Biochemist: The target is a YgiT-type zinc finger protein from the Terrabacteria group: MQRRNARQTMYDDCSFCGGRVQERLIPKVCWWGEQIVAIVDDVPTGVCDQCGEKYYKAQVLKEIEELLAQRDTRKTVCVPLAQYTPA

The starting antibody Fv is: VH: EVQLQQSGPELVKPGASVKISCKASGYTFTSYPMNWVKQSPEKSLEWIGEMFTKSGRATYNQNFKAKATLTVDQSSSTAYMQLKSLTSEDSAVYYCARAVLVLLDRLHYLLDVWGTGTTVTVSS VL: DIQMTQSPASLSASVGATVTITCRTSENIYSQLAWYQQRQGKSPQLLVYAASNLADGVPSRFSGSGSGTQYSLKINSLQSEDVARYYCQHSDPDTFTFGGGTQLEIK

Co-folded model of the target and the binder:
Amino acid sequence: MQRRNARQTMYDDCSFCGGRVQERLIPKVCWWGEQIVAIVDDVPTGVCDQCGEKYYKAQVLKEIEELLAQRDTRKTVCVPLAQYTPA
Amino acid sequence: EVQLQQSGPELVKPGASVKISCKASGYTFTSYPMNWVKQSPEKSLEWIGEMFTKSGRATYNQNFKAKATLTVDQSSSTAYMQLKSLTSEDSAVYYCARAVLVLLDRLHYLLDVWGTGTTVTVSS
Amino acid sequence: DIQMTQSPASLSASVGATVTITCRTSENIYSQLAWYQQRQGKSPQLLVYAASNLADGVPSRFSGSGSGTQYSLKINSLQSEDVARYYCQHSDPDTFTFGGGTQLEIK
Repeated sequence: MQRRNARQTMYDDCSFCGGRVQERLIPKVCWWGEQIVAIVDDVPTGVCDQCGEKYYKAQVLKEIEELLAQRDTRKTVCVPLAQYTPA
Repeated sequence: EVQLQQSGPELVKPGASVKISCKASGYTFTSYPMNWVKQSPEKSLEWIGEMFTKSGRATYNQNFKAKATLTVDQSSSTAYMQLKSLTSEDSAVYYCARAVLVLLDRLHYLLDVWGTGTTVTVSS
Repeated sequence: DIQMTQSPASLSASVGATVTITCRTSENIYSQLAWYQQRQGKSPQLLVYAASNLADGVPSRFSGSGSGTQYSLKINSLQSEDVARYYCQHSDPDTFTFGGGTQLEIK
């Protein structure tokens, strides 16, 4: 039996290039000024299969806003930091 | 309907302390931080500090660290600000305000609902 | 910290006029700027966020614009109820900065 879940999670075609947009769970990096201030993991994101442009449903963005509102209680992760130095 | 009801006006003598309350209704109190802002008689606005209502931790503007203490009572959905060692320079209207984040290209930090205001008058 | 310079400090205009209030910042704030309206004897209310987005319920005669270090609030077709003090505001995760405010009056 073929699954019909595409209609439940459908995105319009990419507004930039016209490619097909499919949903993936990927991290979203959140910025304040020039600083990264949060990373939200496993965000449902429409990704264009041609150009890689990313699309977010309004409900997902609202859920992220509520998740990030209390900034002092989030987990932290360690990532390598490299300083750009011109040759 | 989101509302922030503040306690009434205070007339106090120099050196005293006051405690201002801000009772929230119409939303989940522990979902959003509460901020406090001073409005001087000259109408300038100064941010005092932010209460993270879920954890009970607060951050302060350096200029107010010795003046203000923020507390919260989650069970009554009420935030408090205590001002100590009052002088005439502390005479102002004090507002609480709920903070929300809006996610666009970048995060946007907004004070979307403001309390009713509490006038503090320090006089001899 | 970011310096916020709001101008003019006060202005008067007739009903029906168009007015513009400016907020300049000491460095690029990436449109992380809000505008607030405070009517006489009332609490401030959010008008504009992210430089150009109207808050819910705000009349379309209000508009925000700008980028980088210069931002503007424009009021078309000024109404008598627009008599108020207007503030711009920038925030970062740890602090807030307000402009000095602009008092708008009707001639």

Every structure and binding outcome discussed here is computed rather than measured.

Numbering sequentially along each chain, what comes of round one, heavy P to D at position 33 with light S to P at position 91?

Structural biologist: The pair underperforms in silico. Heavy P33 rests against target A69 and Q70, while light S91 grazes target W32. The variant has no reliable pose, so its contacts cannot explain the drop.

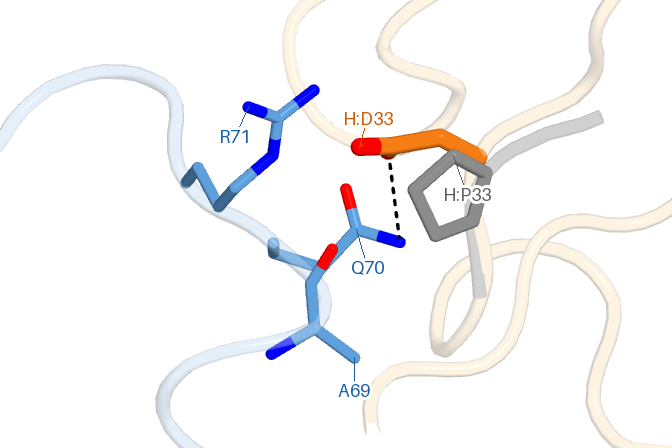
Heavy P to D at position 33, with the old side chain gray, the new one orange, and target A69, Q70 and R71 blue. Each close-up shows one of several predicted models, with close polar atoms joined by dashes; the description keeps to bonds found in a majority of the models.

Biochemist: What about light Y to L at position 30?

Structural biologist: Predicted affinity rises, and this becomes the parent sequence. Leucine keeps tyrosine's packing against target G33 and E34 but cannot hydrogen-bond to E34. Light Q32 also loses its bond to target G33, while heavy Y32 gains one to target E66 and light P93 packs against target R71. The smaller side chain may let the antibody settle differently.

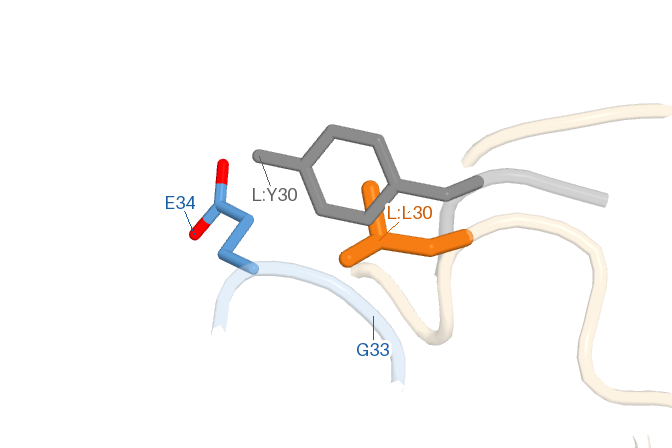
Light Y to L at position 30, beside target G33 and E34.

Biochemist: Round three combines heavy P to H at position 33, heavy R to Y at position 106 and light D to V at position 92. What happens?

Structural biologist: Predicted affinity falls sharply. In the parent sequence, heavy R106 lies against target W31 and hydrogen-bonds to the G33 backbone, while light D92 brushes target W32. Disturbing the arginine's contacts or the proline's could be costly, but the new arrangement is uncertain.

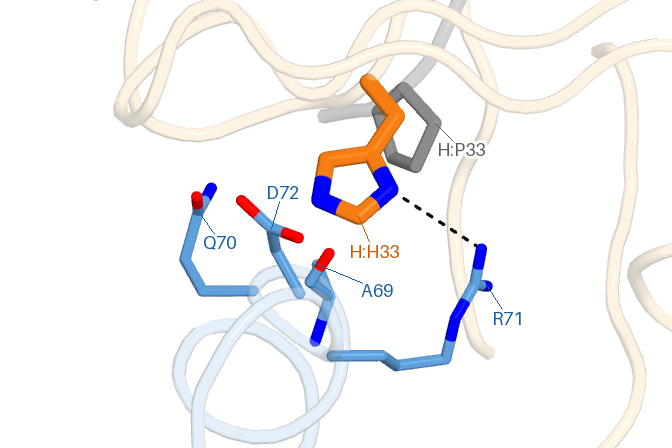
Heavy P to H at position 33, near target A69 through D72.

Biochemist: And heavy P to R at position 33, heavy F to W at position 52 and light D to E at position 92?

Structural biologist: They underperform badly in silico, with no dependable pose. Heavy P33 and F52 together cover target A69 through D72, so larger replacements may crowd that stretch.

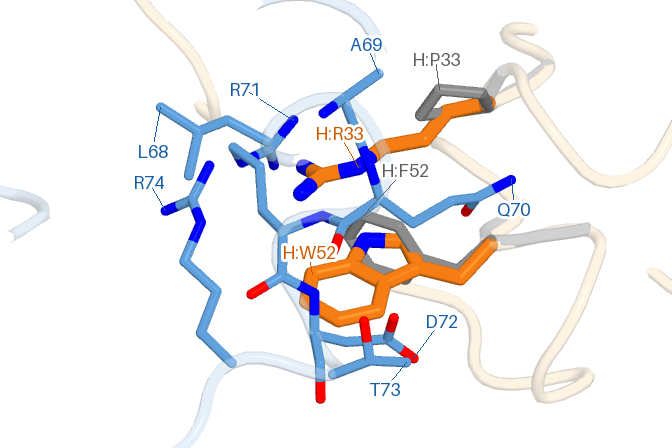
Heavy P to R at position 33 and F to W at position 52, overlaid on the parent sequence's pose near target L68 through R74.

Biochemist: How about heavy P to Y at position 33, heavy E to Q at position 50 and light S to Y at position 91?

Structural biologist: These are predicted to diminish binding greatly. Heavy E50 forms a salt bridge with target R71, which neutral glutamine cannot reproduce. With three edits and no trustworthy pose, that is only one possible cause.

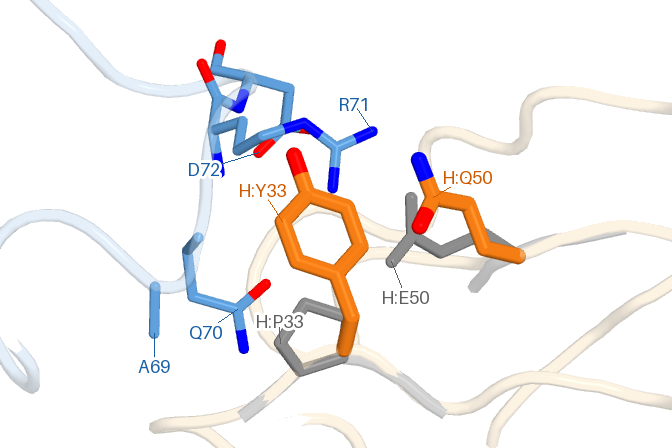
Heavy P to Y at position 33 and E to Q at position 50, overlaid on the parent sequence's pose near target A69 through D72.

Biochemist: What follows from heavy E to Q at position 50, L to F at position 101 and H to R at position 108?

Structural biologist: A steep fall in predicted affinity. The charge that pairs with target R71 is again removed. Heavy L101 touches target L68 and A69, whereas heavy H108 has no consistent partner. Where their replacements sit is unclear.

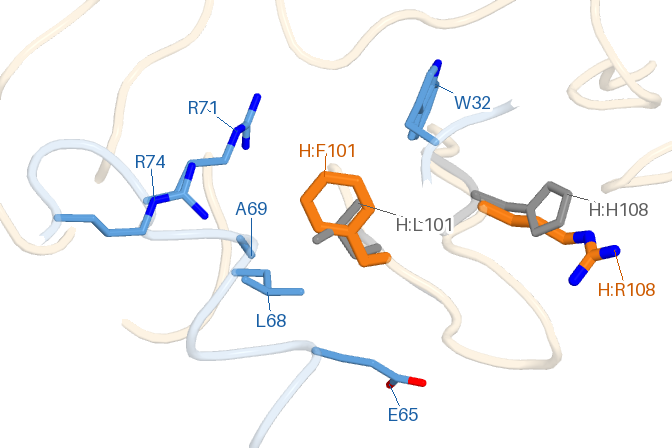
Heavy L to F at position 101 and H to R at position 108, with target W32, L68, A69 and R71.

Biochemist: Round seven is heavy R to E at position 57. How does it fare?

Structural biologist: It strongly underperforms in silico. In the parent sequence, heavy R57 forms a salt bridge with target D72 and hydrogen-bonds to its backbone. No reliable pose emerges, but glutamate would plausibly repel that aspartate.

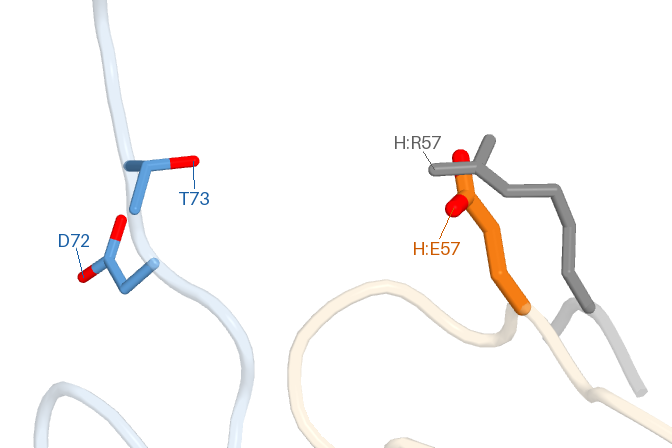
Heavy R to E at position 57, beside target D72 and T73.

Biochemist: And light Q to Y at position 32 with S to V at position 91?

Structural biologist: Predicted affinity is essentially unchanged, so the parent sequence stays. Tyrosine keeps glutamine's contact with target W32, adding packing and a hydrogen bond at G33. Valine meets W32 more fully than serine does, but light P93 loses its packing against target R71. Added contacts need not mean improvement.

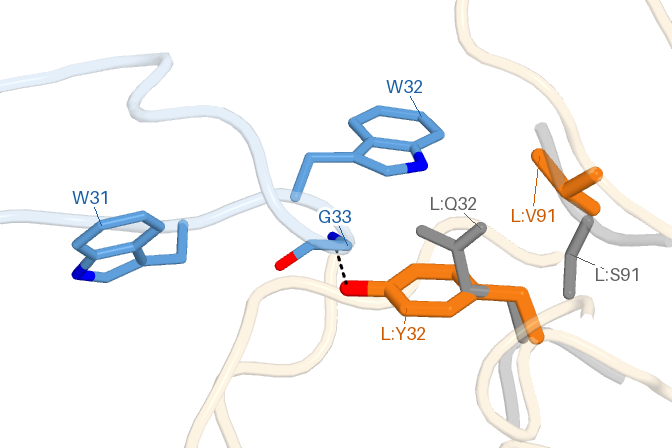
Light Q to Y at position 32 and S to V at position 91, near target W31, W32 and G33.

Biochemist: What about heavy L to F at position 101, heavy Y to R at position 109 and light S to G at position 91?

Structural biologist: They are predicted to diminish binding. Phenylalanine adds target W32 and R71 to leucine's contacts, and glycine, like serine, only skims W32. Heavy Y109 packs against target W32 and R71, whereas arginine keeps W32 but puts a positive charge near R71. Repulsion may contribute, as may packing lost by heavy P33 and light P93.

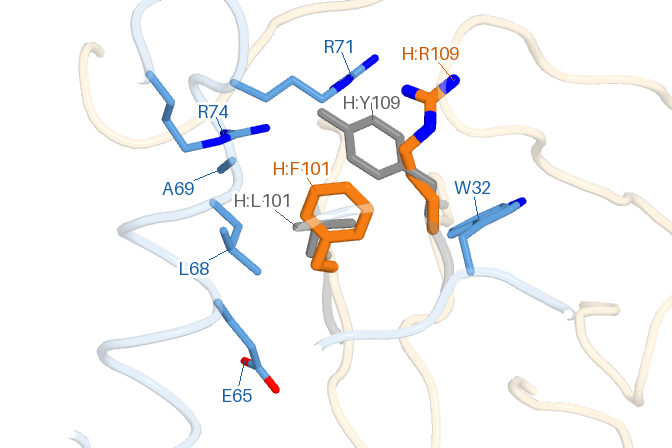
Heavy L to F at position 101 and Y to R at position 109, with target W32, L68, A69 and R71.

Biochemist: Round ten brings heavy P to S at position 33, R to F at position 106 and H to R at position 108. The result?

Structural biologist: Predicted affinity falls a long way, and the pose is unresolved. Phenylalanine cannot supply arginine's side-chain hydrogen bond to target G33. Every variant replacing heavy P33 so far underperforms, though none isolates that edit.

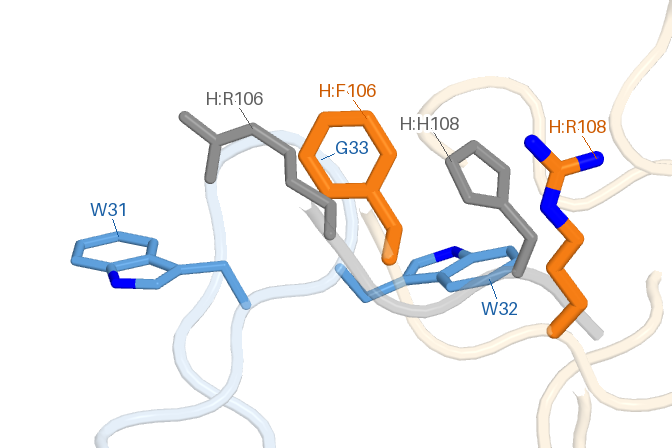
Heavy R to F at position 106 and H to R at position 108, with target W31, W32 and G33.

Biochemist: How do heavy F to N at position 52, light L to Y at position 30 and light S to N at position 31 compare?

Structural biologist: Together they underperform in silico. Heavy N52 touches target Q70 instead of R71 and D72, while heavy T53 and K54 lose contacts with Q70. The restored tyrosine again hydrogen-bonds to target E34, and light position 31 stays uninvolved. Both losing the phenylalanine ring and undoing round two could matter.

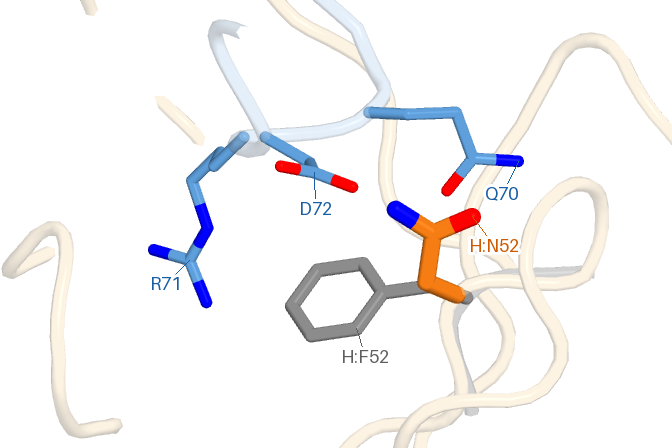
Heavy F to N at position 52, near target Q70, R71 and D72.

Biochemist: And heavy T to H at position 53, K to H at position 54 and L to K at position 103?

Structural biologist: That set is predicted to diminish binding severely. Heavy T53 and K54 engage target Q70, and heavy L103 nestles among target K28, L61, I64 and E65. Lysine may suit that partly hydrophobic site poorly, although no dependable pose confirms it.

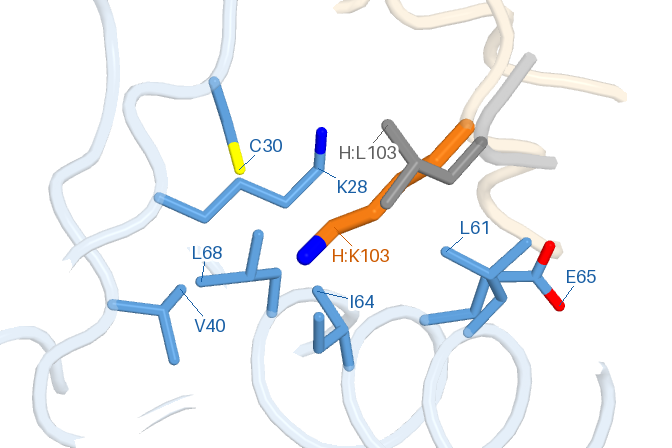
Heavy L to K at position 103, overlaid on the parent sequence's pose among target K28, L61, I64 and E65.

Biochemist: What does heavy L to I at position 103 do alone?

Structural biologist: Predicted affinity falls steeply. Besides its packing, leucine makes a backbone hydrogen bond to target E65. Isoleucine is similarly hydrophobic but branches nearer the backbone, so shape probably matters, though its placement is uncertain.

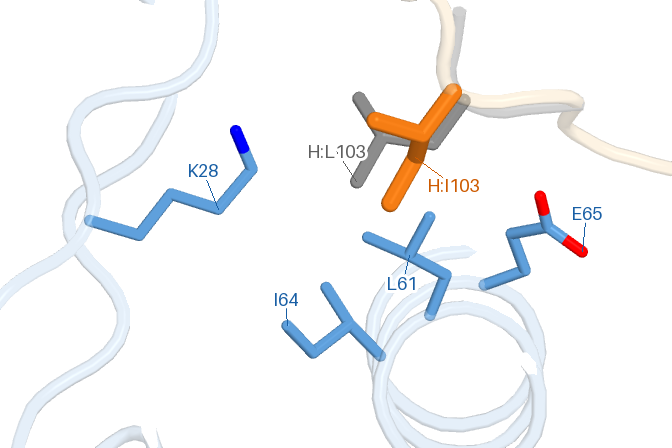
Heavy L to I at position 103, among target K28, L61, I64 and E65.

Biochemist: Round fourteen pairs heavy Y to W at position 109 with light Q to N at position 32. What happens?

Structural biologist: The pair outperforms in silico and joins the parent sequence. The direct contacts hardly explain why: tryptophan keeps target W32 but loses R71, and asparagine only grazes W32 and G33. Elsewhere, heavy L101 reaches target R71, light P93 meets target Q35, and light S91 gains a backbone hydrogen bond to target W32. Contacts with target G33, E34 and E66 are lost.

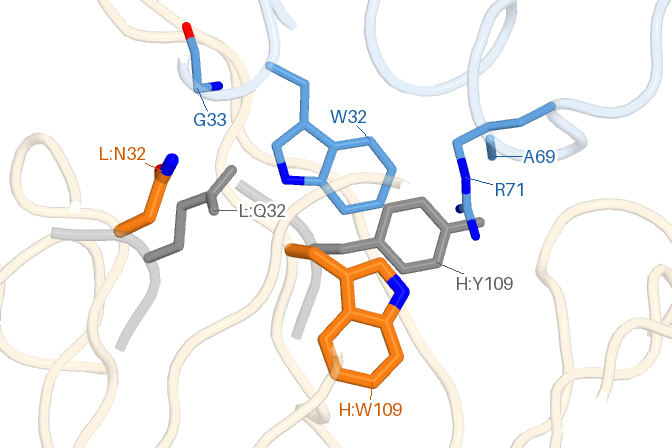
Heavy Y to W at position 109 and light Q to N at position 32, with target W32, G33 and R71.

Biochemist: What about heavy S to Y at position 31, heavy L to V at position 101 and light F to W at position 96?

Structural biologist: These are predicted to boost binding and are all kept. Serine only brushes target A69 and Q70, while tyrosine leans on E66. Valine trades target R71 for E65 and A69, retaining L68, and heavy W109 picks up R71. Light W96 loses phenylalanine's contact with target W32. Fuller coverage of the target helix may help, but no single edit can be credited.

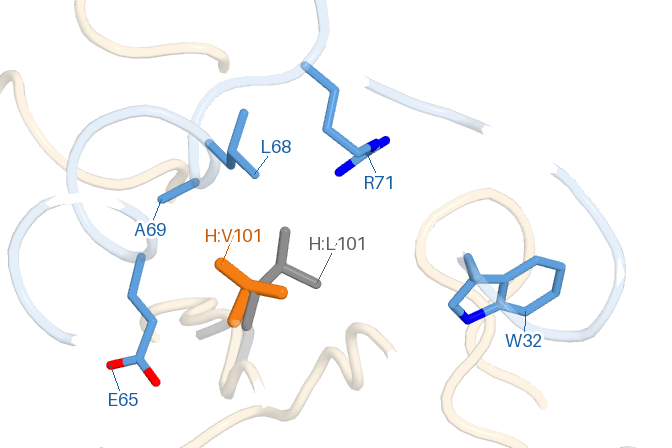
Heavy L to V at position 101, near target E65, L68, A69 and R71.

Biochemist: Which design is best overall?

Structural biologist: The one carrying heavy Y31, V101 and W109 with light L30, N32 and W96. It far outperforms the start in silico, with moderate confidence in its modelled interface: VH: EVQLQQSGPELVKPGASVKISCKASGYTFTYYPMNWVKQSPEKSLEWIGEMFTKSGRATYNQNFKAKATLTVDQSSSTAYMQLKSLTSEDSAVYYCARAVVVLLDRLHWLLDVWGTGTTVTVSS VL: DIQMTQSPASLSASVGATVTITCRTSENILSNLAWYQQRQGKSPQLLVYAASNLADGVPSRFSGSGSGTQYSLKINSLQSEDVARYYCQHSDPDTWTFGGGTQLEIK

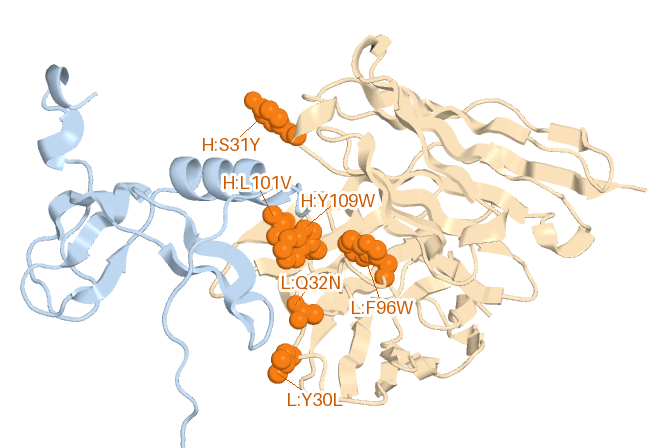
The final complex, with the target pale blue, the antibody pale orange and side chains that differ from the start as orange spheres.

Biochemist: So what does this target want from a binder?

Structural biologist: Along the target helix, the predictions favor leucine specifically at heavy 103, with nonpolar packing from heavy P33, V101 and L107 and an aromatic heavy Y31. Around target Q70 through D72, they favor hydrogen bonds from heavy T53 and S55, a ring at heavy 52, and complementary charges: heavy E50 and light D94 for target R71, and arginine over glutamate at heavy 57. At target W31 through E34, they favor packing from heavy W109 and light L30 and P93, plus hydrogen bonds from heavy R106 and the heavy L107 backbone.

Single edits argue against isoleucine at heavy 103 and glutamate at heavy 57. Combined edits suggest, less firmly, avoiding positive charge beside target R71 and leaving heavy P33, E50, F52 and R106 unchanged.